Side-chain changes in a nanobody directed at an Enterococcus pallens zinc ribbon domain-containing protein

A helical glutamine, polar among largely hydrophobic neighbours, marks the site studied here on a zinc ribbon domain-containing protein from Enterococcus pallens. The binder is a 119-residue nanobody. All structures and outcomes are computed predictions, and none has been tested experimentally.

Target sequence: MKMKQCIACGMPMERPEDHAQGDINKSYCLYCAAPDGRMQTYEEKRKDLIEFVIRTQGIDEGAAVGVVETMMKDLPAWREGATMTDLQHLPNVGKVLAEHLNAIGIKSYEDLINMGTESVFLKIRIQRDAGACLNMLYGIEGAIQGIPKKQLAAERKKQLVDFYQNLEH

Starting nanobody: QVQLVESGGGLVQAGGSLRLSCAASGSISSFFFMGWYRQAPGKQRELVAAILSSGGTNYADSVKGRFTISRDNAKNTVYLQMNSLKPGDTAVYYCNLNQFYGREATNYWGQGTQVTVSS

Predicted starting complex, target first:
């Protein structure tokens, strides 16, 4: 059974409390959350990781910076393209989905990640498109993960199906 | 409770090569960070090379192009290939495995292996 991994640091999130604010819909862990529950910015996480690496590895700041920047550039939250504000550059996000996202206050990838797949879908379905379907739910998840929806793991697809079916009841 | 045992150190002439191995008593695939550090007498410990679970690598400027870090997850071993060795590379080399994600980390160190590069 595959666990969700924090998009900002790679931590396996085995329990609800591992997620930011205990919210299993957040794709980042409690340690990558700011006090208000939003995901930390790049600079906030970078500073925390540098201090953490210096403390745990006993190395100077210059060496710690090199390690941290290597770590961060390969993680979903920080890789090239993660700071784009044009939602249509995200996988699975066409014009219609981008308009829905903007209408519910999602203006950036960071906004999308902070709200999370299920919450975004529910808001769209309630406020914008009562006919929003499972394919859109997969699309939102794939956009957050940075992959085509066809490449979603089977276990994650099952979780999304379960979520979707509970909405119909 | 992972134990790390380094091997492959020794005395070598300048320009020579050594390959360090770090054998772990458990799976290394669960660690985010795998690294080699060195410490010469009277100096601060420094990071030499790191390989991340993603496969990304990082090297100290002083060893770029001469040292290569690698791993074999099936053998639970991390390697440091050291070529074109210089007297300034003389140090005790330590292997480290760490999980940096957000907690008082699981931070394992080996006992160290001496590398001495003679002129």
């Amino acid at each position: 059974m595959k666990m969700k991994q924090c998009i900002a640091c790679g931590m396996p999130m085995e329990r609800p409390e591992d997620h930011a604010q205990g919210d299993i819909n957040k794709s980042y862990c409690l340690y990558c959350a700011a006090p208000d529950g939003r995901m930390q910015t790049y600079e906030e996480k970078r500073k925390d990781l540098i201090e953490f690496v210096i403390r745990t590895q006993g190395i100077d700041e210059g060496a710690a910076v090199g390690v941290v920047e290597t770590m961060m550039k390969d993680l979903p939250a920080w890789r090239e393209g993660a700071t784009m504000t044009d939602l249509q550059h995200l996988p699975n996000v066409g014009k219609v989905l981008a308009e829905h996202l903007n209408a519910i206050g999602i203006k950036s990838y960071e906004d999308l990640i902070n709200m999370g797949t299920e919450s975004v879908f529910l808001k769209i379905r309630i406020q914008r498109d009562a006919g929003a379907c499972l394919n859109m739910l997969y699309g939102i998840e794939g956009a957050i993960q940075g992959i085509p929806k066809k490449q979603l793991a089977a276990e994650r697809k099952k979780q999304l199906v379960d979520f979707y079916q509970n909405l119909e009841h | 409770q992972v134990q790390l045992v380094e091997s492959g150190g020794g005395l070598v002439q300048a320009g020579g090569s050594l390959r360090l191995s770090c054998a772990a008593s458990g799976s290394i695939s669960s660690f985010f960070f795998m690294g080699w550090y060195r410490q010469a007498p009277g100096k601060q410990r420094e990071l030499v090379a790191a390989i991340l679970s993603s496969g990304g690598t990082n090297y100290a400027d002083s060893v770029k192009g001469r040292f290569t870090i690698s791993r074999d997850n099936a053998k639970n071993t991390v390697y440091l290939q050291m070529n074109s060795l210089k007297p300034g590379d003389t140090a005790v080399y330590y292997c480290n495995l760490n999980q940096f994600y957000g907690r008082e980390a699981t931070n394992y160190w080996g006992q160290g292996t001496q590398v001495t590069v003679s002129s």

Numbering is sequential along each chain and follows no antibody scheme. At the outset, target Gln57 hydrogen bonds to nanobody Tyr37 and Asn96, while the CDR loops cover nearby target residues including Phe52, Val67 and Met71. Each candidate is made from and compared with the parent, the best design so far. Changed residues are always the nanobody's, and the partners they touch are the target's.

The first candidate changes CDR3 phenylalanine 100, which lies against Phe52, Val53, Gln57 and Met71, to tryptophan. This is predicted to be advantageous, and the candidate becomes the parent. Trp100 gives up Gln57 but keeps the hydrophobic partners, which its larger ring probably covers more fully.

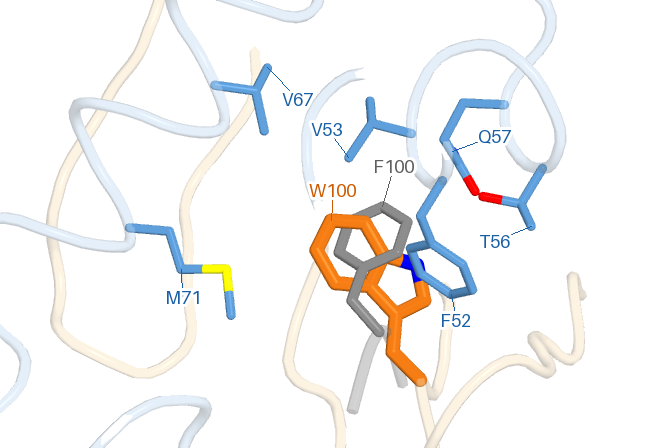
Phenylalanine 100 to tryptophan near target Phe52, Val53 and Met71, with the old side chain gray, the new one orange and target residues blue. Only one of the repeated predictions is pictured each time, with dashes for its possible hydrogen bonds; the discussion ignores those that don't recur across predictions.

In CDR3, asparagine 107, hydrogen bonded to the Thr56 backbone, goes to serine. The candidate underperforms badly in silico and is dropped. Serine keeps that bond, and although nanobody Leu47 and Ala105 alter their packing, the contacts do not explain so large a loss.

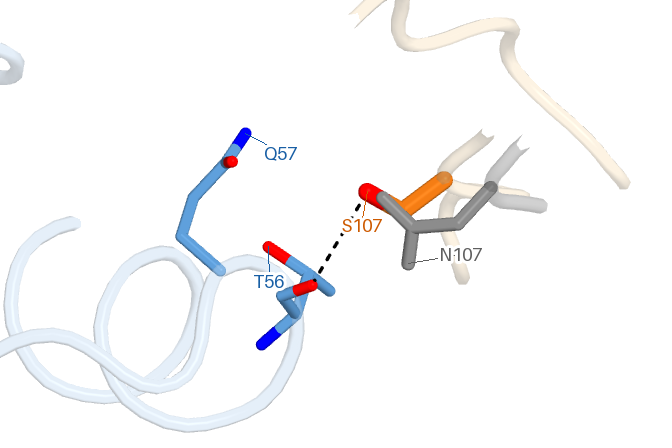
Asparagine 107 to serine beside target Thr56 and Gln57.

Three changes come together: CDR2 asparagine 58 to histidine, and CDR3 glycine 102 to arginine and alanine 105 to methionine. Asn58 touches Val67, Ala105 touches Thr56, and Gly102 only grazes the target. The set is predicted to be tolerated without gain, so the parent stays. In a shifted pose, His58 adds Gly66, Met105 meets Phe52, and Arg102 forms a salt bridge with Asp18 but sits near the like-charged Arg15. Nanobody Tyr37 loses its bond to Gln57, so gains and losses may cancel.

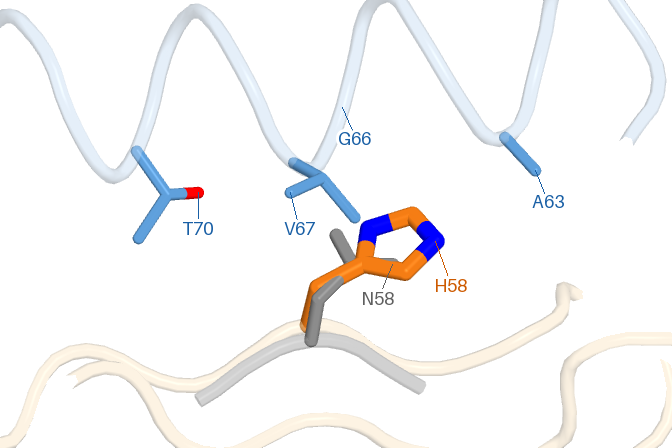
Asparagine 58 to histidine near target Gly66 and Val67.

Another candidate combines CDR1 serine 30 to asparagine, asparagine 58 to tyrosine and CDR3 glutamate 104 to aspartate. Ser30 has no stable partner, Asn58 rests on Val67, and Glu104 brushes Phe52. Superior by the score, this design is the new parent. Asn30 reaches Pro12, Tyr58 spreads over Ala63, Gly66 and Val67, and Asp104 stays peripheral. Small helical residues plausibly leave room for a flat ring, though no single change can be credited here.

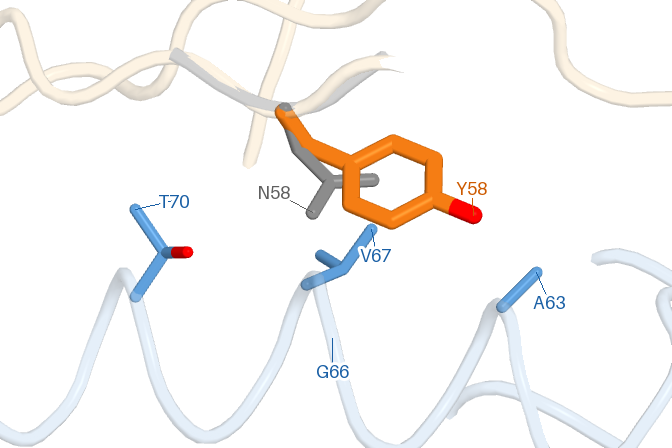
Asparagine 58 to tyrosine near target Ala63, Gly66 and Val67.

Within CDR3, asparagine 98 goes to aspartate, arginine 103 to isoleucine and asparagine 107 to aspartate. Asn98 leans on Gln57, Arg103 on Tyr31, and Asn107 hydrogen bonds to Gln57 and the Thr56 backbone. The combination is predicted to be severely damaging and is discarded. The model cannot place the nanobody reliably. Crowding negative charges around Gln57 may be costly, but the changes cannot be separated.

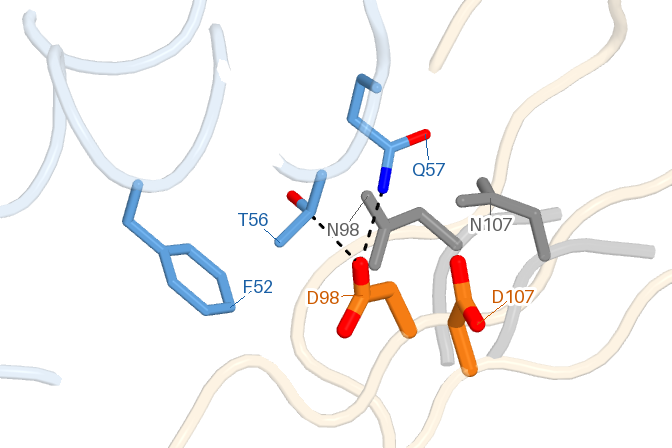
Asparagine 98 to aspartate and asparagine 107 to aspartate near target Thr56 and Gln57.

Tyrosine 58, covering Ala63, Gly66 and Val67, next becomes threonine. The result is inferior by the score, and tyrosine stays. Threonine no longer reaches Ala63, suggesting that the ring's breadth is useful on this helix.

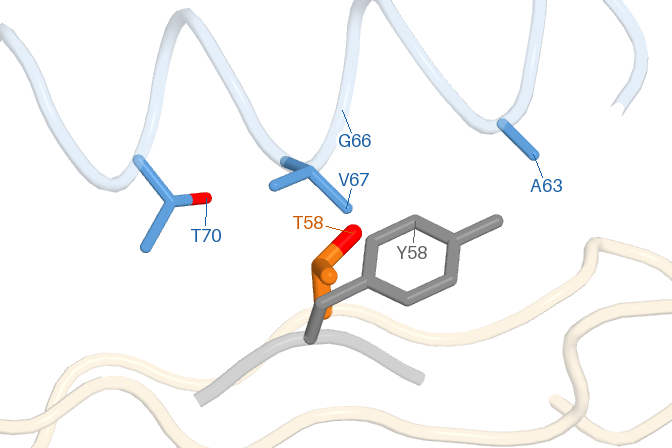
Tyrosine 58 to threonine near target Ala63, Gly66 and Val67.

CDR1 phenylalanine 33, in contact with Gln57 and Val67, is changed to methionine. This candidate outperforms the parent in silico and replaces it. Met33 touches only Gln57, while nanobody Ser54 gains contact with Met71 and Leu75, including a hydrogen bond to the Met71 backbone. A slimmer, flexible side chain may let CDR2 settle closer.

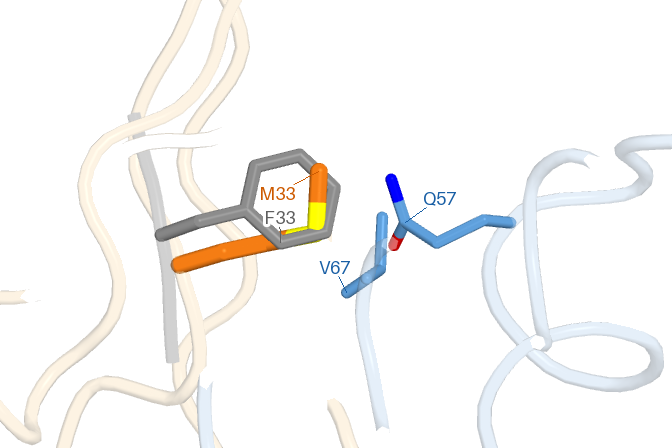
Phenylalanine 33 to methionine near target Gln57 and Val67.

Methionine 33 to lysine is then paired with CDR2 leucine 52 to arginine. Met33 sits on Gln57, and Leu52 on Thr70 and Met71. The pair is far inferior by the score and is not kept. No reliable complex emerges, perhaps because positive charges are poorly accommodated where nonpolar side chains had packed.

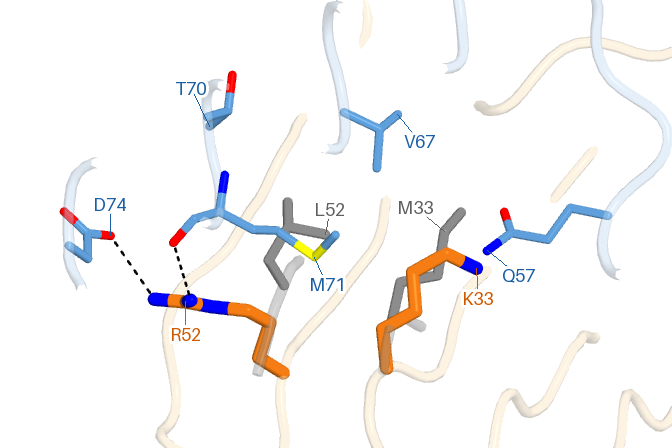
Leucine 52 to arginine and methionine 33 to lysine near target Gln57, Thr70 and Met71.

Glycine 102, which skims Met11 and Tyr31, is changed to aspartate. The change is predicted to be damaging, leaving the parent in place. Asp102 packs against Tyr31 but approaches Asp18, so charge repulsion may contribute, as may the loss of glycine's flexibility.

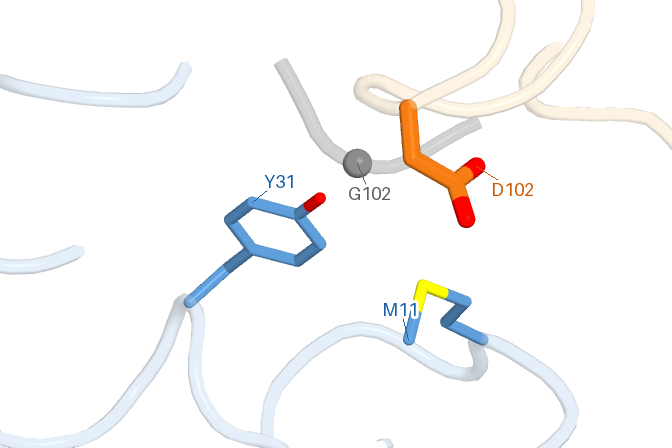
Glycine 102 to aspartate near target Met11 and Tyr31.

Asparagine 30, resting on Pro12, goes to methionine. The candidate underperforms in silico and is set aside. Met30 touches Gln5 instead, apparently a poor exchange for the proline contact.

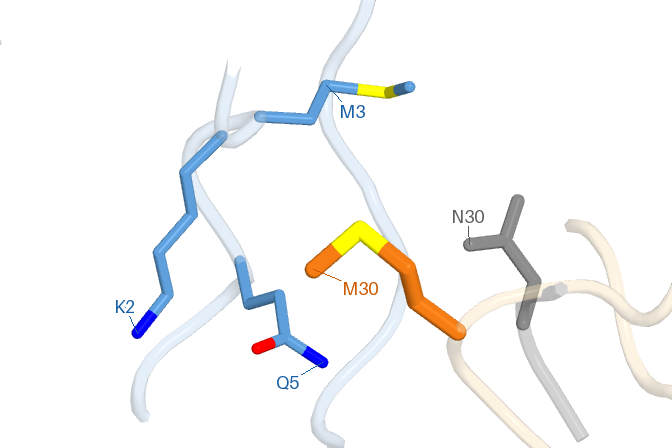
Asparagine 30 to methionine near target Lys2, Met3 and Gln5, with the old binder laid onto the new pose.

Tyrosine 58 to glycine accompanies asparagine 107 to leucine. In this parent, Tyr58 lies on Gly66 and Val67, and Asn107 bonds to Thr56 and Gln57. Predicted to be highly damaging, the pair is abandoned. The docking becomes uncertain, possibly because ring packing and side-chain hydrogen bonding are removed at once.

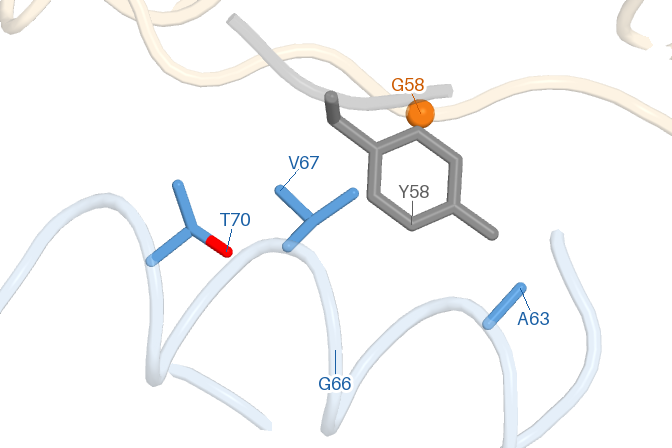
Tyrosine 58 to glycine near target Gly66 and Val67.

Leucine 52, against Thr70 and Met71, is changed alone to lysine. By the score this is greatly inferior, and leucine is retained. Lys52 hydrogen bonds to the Met71 backbone but leaves Thr70, and nanobody Ser54 loses Met71. The new bond seems not to compensate for replacing compact hydrophobic packing with a charge.

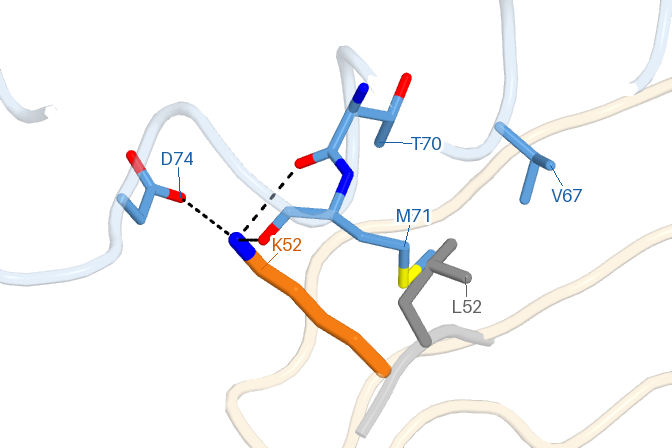
Leucine 52 to lysine near target Thr70, Met71 and Asp74.

The next candidate takes CDR2 serine 53 to asparagine, asparagine 98 to proline and arginine 103 to histidine. Ser53 hardly meets Met71, Asn98 hydrogen bonds to Thr56 and Gln57, and Arg103 lies on Tyr31 while its backbone bonds to Arg55. It underperforms the parent in silico and goes no further. Asn53 remains marginal, Pro98 touches Gln57 without hydrogen bonding, and His103 has no lasting partner. The lost CDR3 contacts are a likely cause.

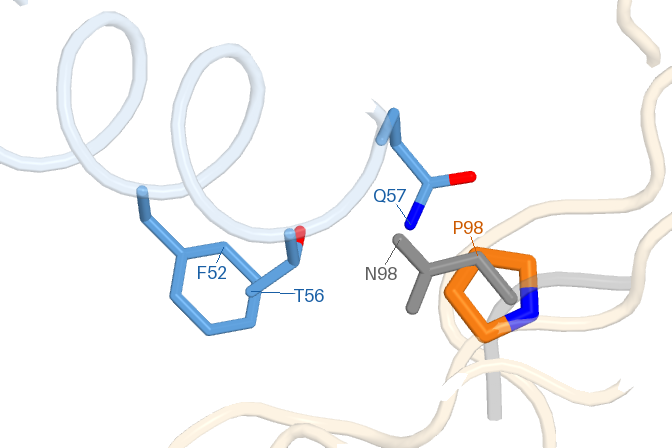
Asparagine 98 to proline near target Phe52, Thr56 and Gln57.

Tyrosine 58, on Gly66 and Val67, becomes arginine, while glycine 102, at the fringe of Met11 and Tyr31, becomes aspartate. These changes are predicted to be damaging and are not adopted. Arg58 keeps only Gly66, Asp102 scarcely reaches Tyr31, and nanobody Trp100 leaves Leu49 and Phe52. Since Asp102 is unfavorable alone, the part played by arginine is unclear.

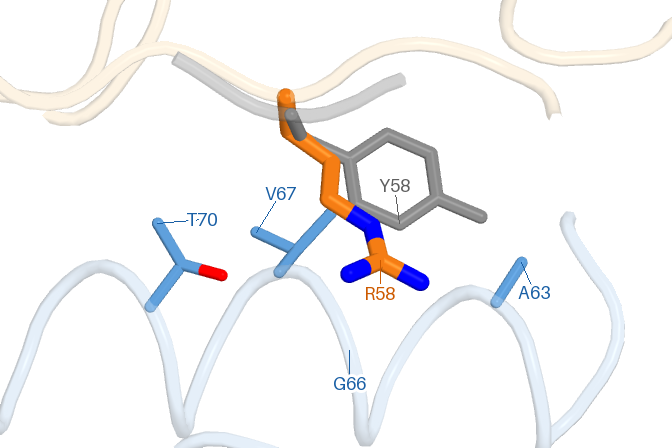
Tyrosine 58 to arginine near target Gly66 and Val67.

CDR2 serine 54 to threonine is combined with asparagine 107 to valine. Ser54 touches Leu75 and bonds to the Met71 backbone, and Asn107 bonds to Thr56 and Gln57. The combination is predicted to be advantageous and is carried forward as the parent. Thr54 packs against Asp74 and Leu75, and Val107 against Thr56. Both give up hydrogen bonds, so compact, branched side chains may fit these spots better, although their contributions are not separated.

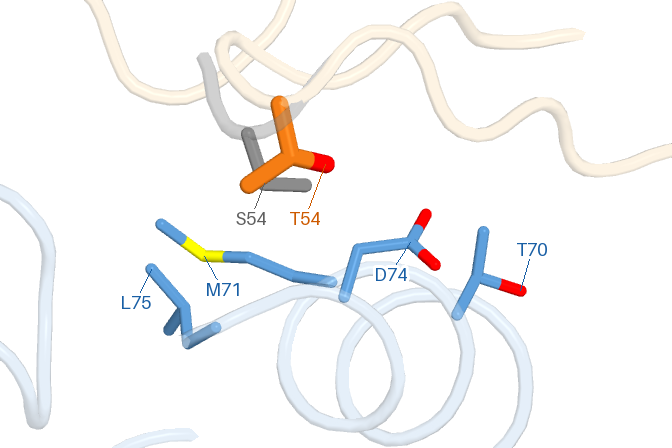
Serine 54 to threonine near target Met71, Asp74 and Leu75.

Aspartate 104, barely within reach of Phe52, goes to serine. This is predicted to be tolerated but brings no benefit, and the parent is unchanged. Serine is equally remote, consistent with a position that contributes little to the interface.

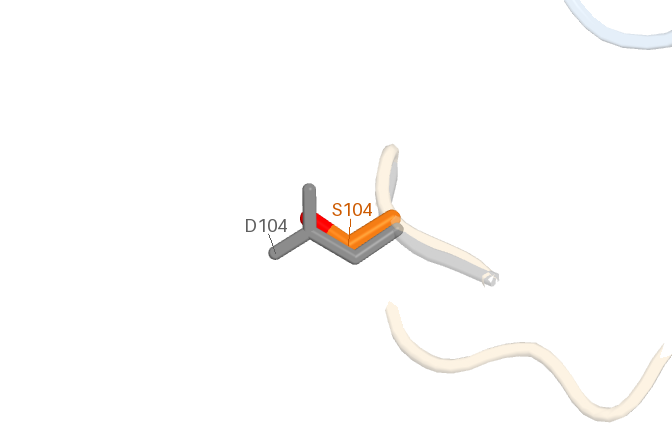
Aspartate 104 to serine, with no target residue close enough to be drawn.

Leucine 52 to glycine is tried with asparagine 98 to aspartate. Leu52 covers Thr70 and Met71, while Asn98 touches Phe52 and bonds to Thr56 and Gln57. The candidate heavily underperforms in silico and is rejected. Asp98 preserves those bonds, but Gly52 hardly reaches Met71, and nanobody Trp100 loses Leu49 and Phe52. The missing leucine is a plausible cause, though the added charge may also matter.

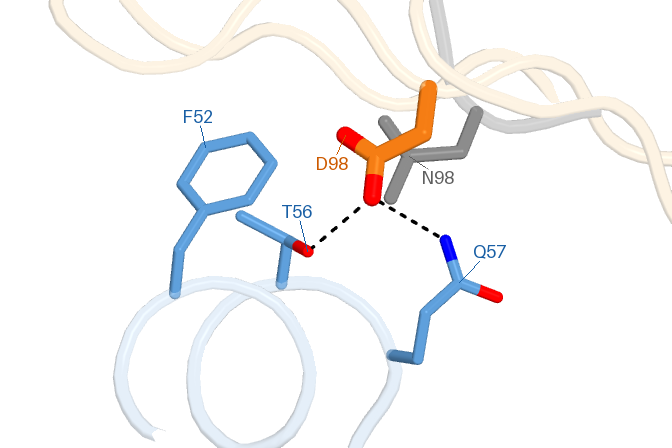
Asparagine 98 to aspartate near target Phe52, Thr56 and Gln57.

Arginine 103, packed on Tyr31 and bonded through its backbone to Arg55, is changed to glycine. The design is inferior by the score, so arginine remains. Gly103 makes only glancing contacts, and nanobody Asn98 loses Phe52 and its bond to Gln57. The long side chain probably helps hold CDR3 in position.

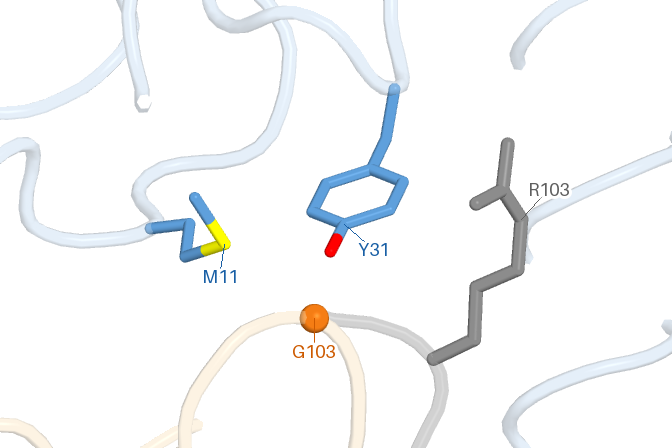
Arginine 103 to glycine near target Met11 and Tyr31.

The best design overall is the parent formed by serine 54 to threonine and asparagine 107 to valine, which also carries Asn30, Met33, Tyr58, Trp100 and Asp104. It is far superior to the starting nanobody by the score, and its interface is predicted with confidence.

Final nanobody: QVQLVESGGGLVQAGGSLRLSCAASGSISNFFMMGWYRQAPGKQRELVAAILSTGGTYYADSVKGRFTISRDNAKNTVYLQMNSLKPGDTAVYYCNLNQWYGRDATVYWGQGTQVTVSS

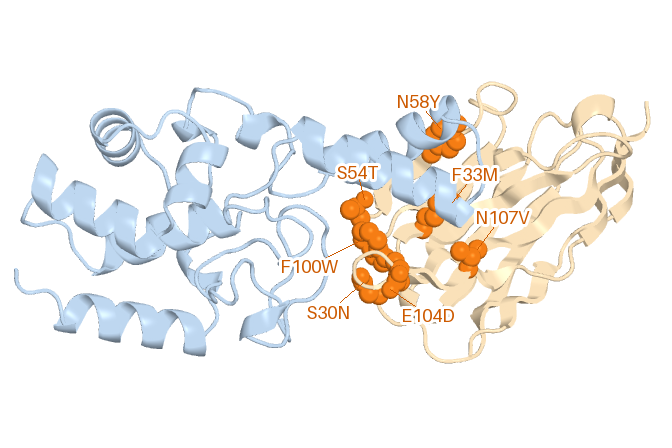
The whole final complex, with the target pale blue, the binder pale orange and side chains that differ from the start as orange spheres.

For this target, the predictions favor hydrophobic packing around a hydrogen-bonded Gln57. A large aromatic at nanobody position 100 occupies the patch formed by target Cys9, Met11, Leu49, Phe52 and Met71, with nanobody Phe32 alongside. Leucine at 52 suits target Thr70 and Met71, and a broad ring at 58 suits Ala63, Gly66 and Val67. Target Gln57 is met by neutral polar groups from nanobody Tyr37, Asn96 and Asn98, and by flexible methionine at 33. Arginine at 103 and asparagine at 30 reach target Tyr31 and Pro12, respectively, while threonine at 54 and valine at 107 are favored as a pair. Position 104 appears permissive. The predictions argue against a positive charge or glycine at 52, small side chains at 58 or 103, aspartate at 102, methionine at 30 and serine at 107, and they give no support to adding charges around target Gln57.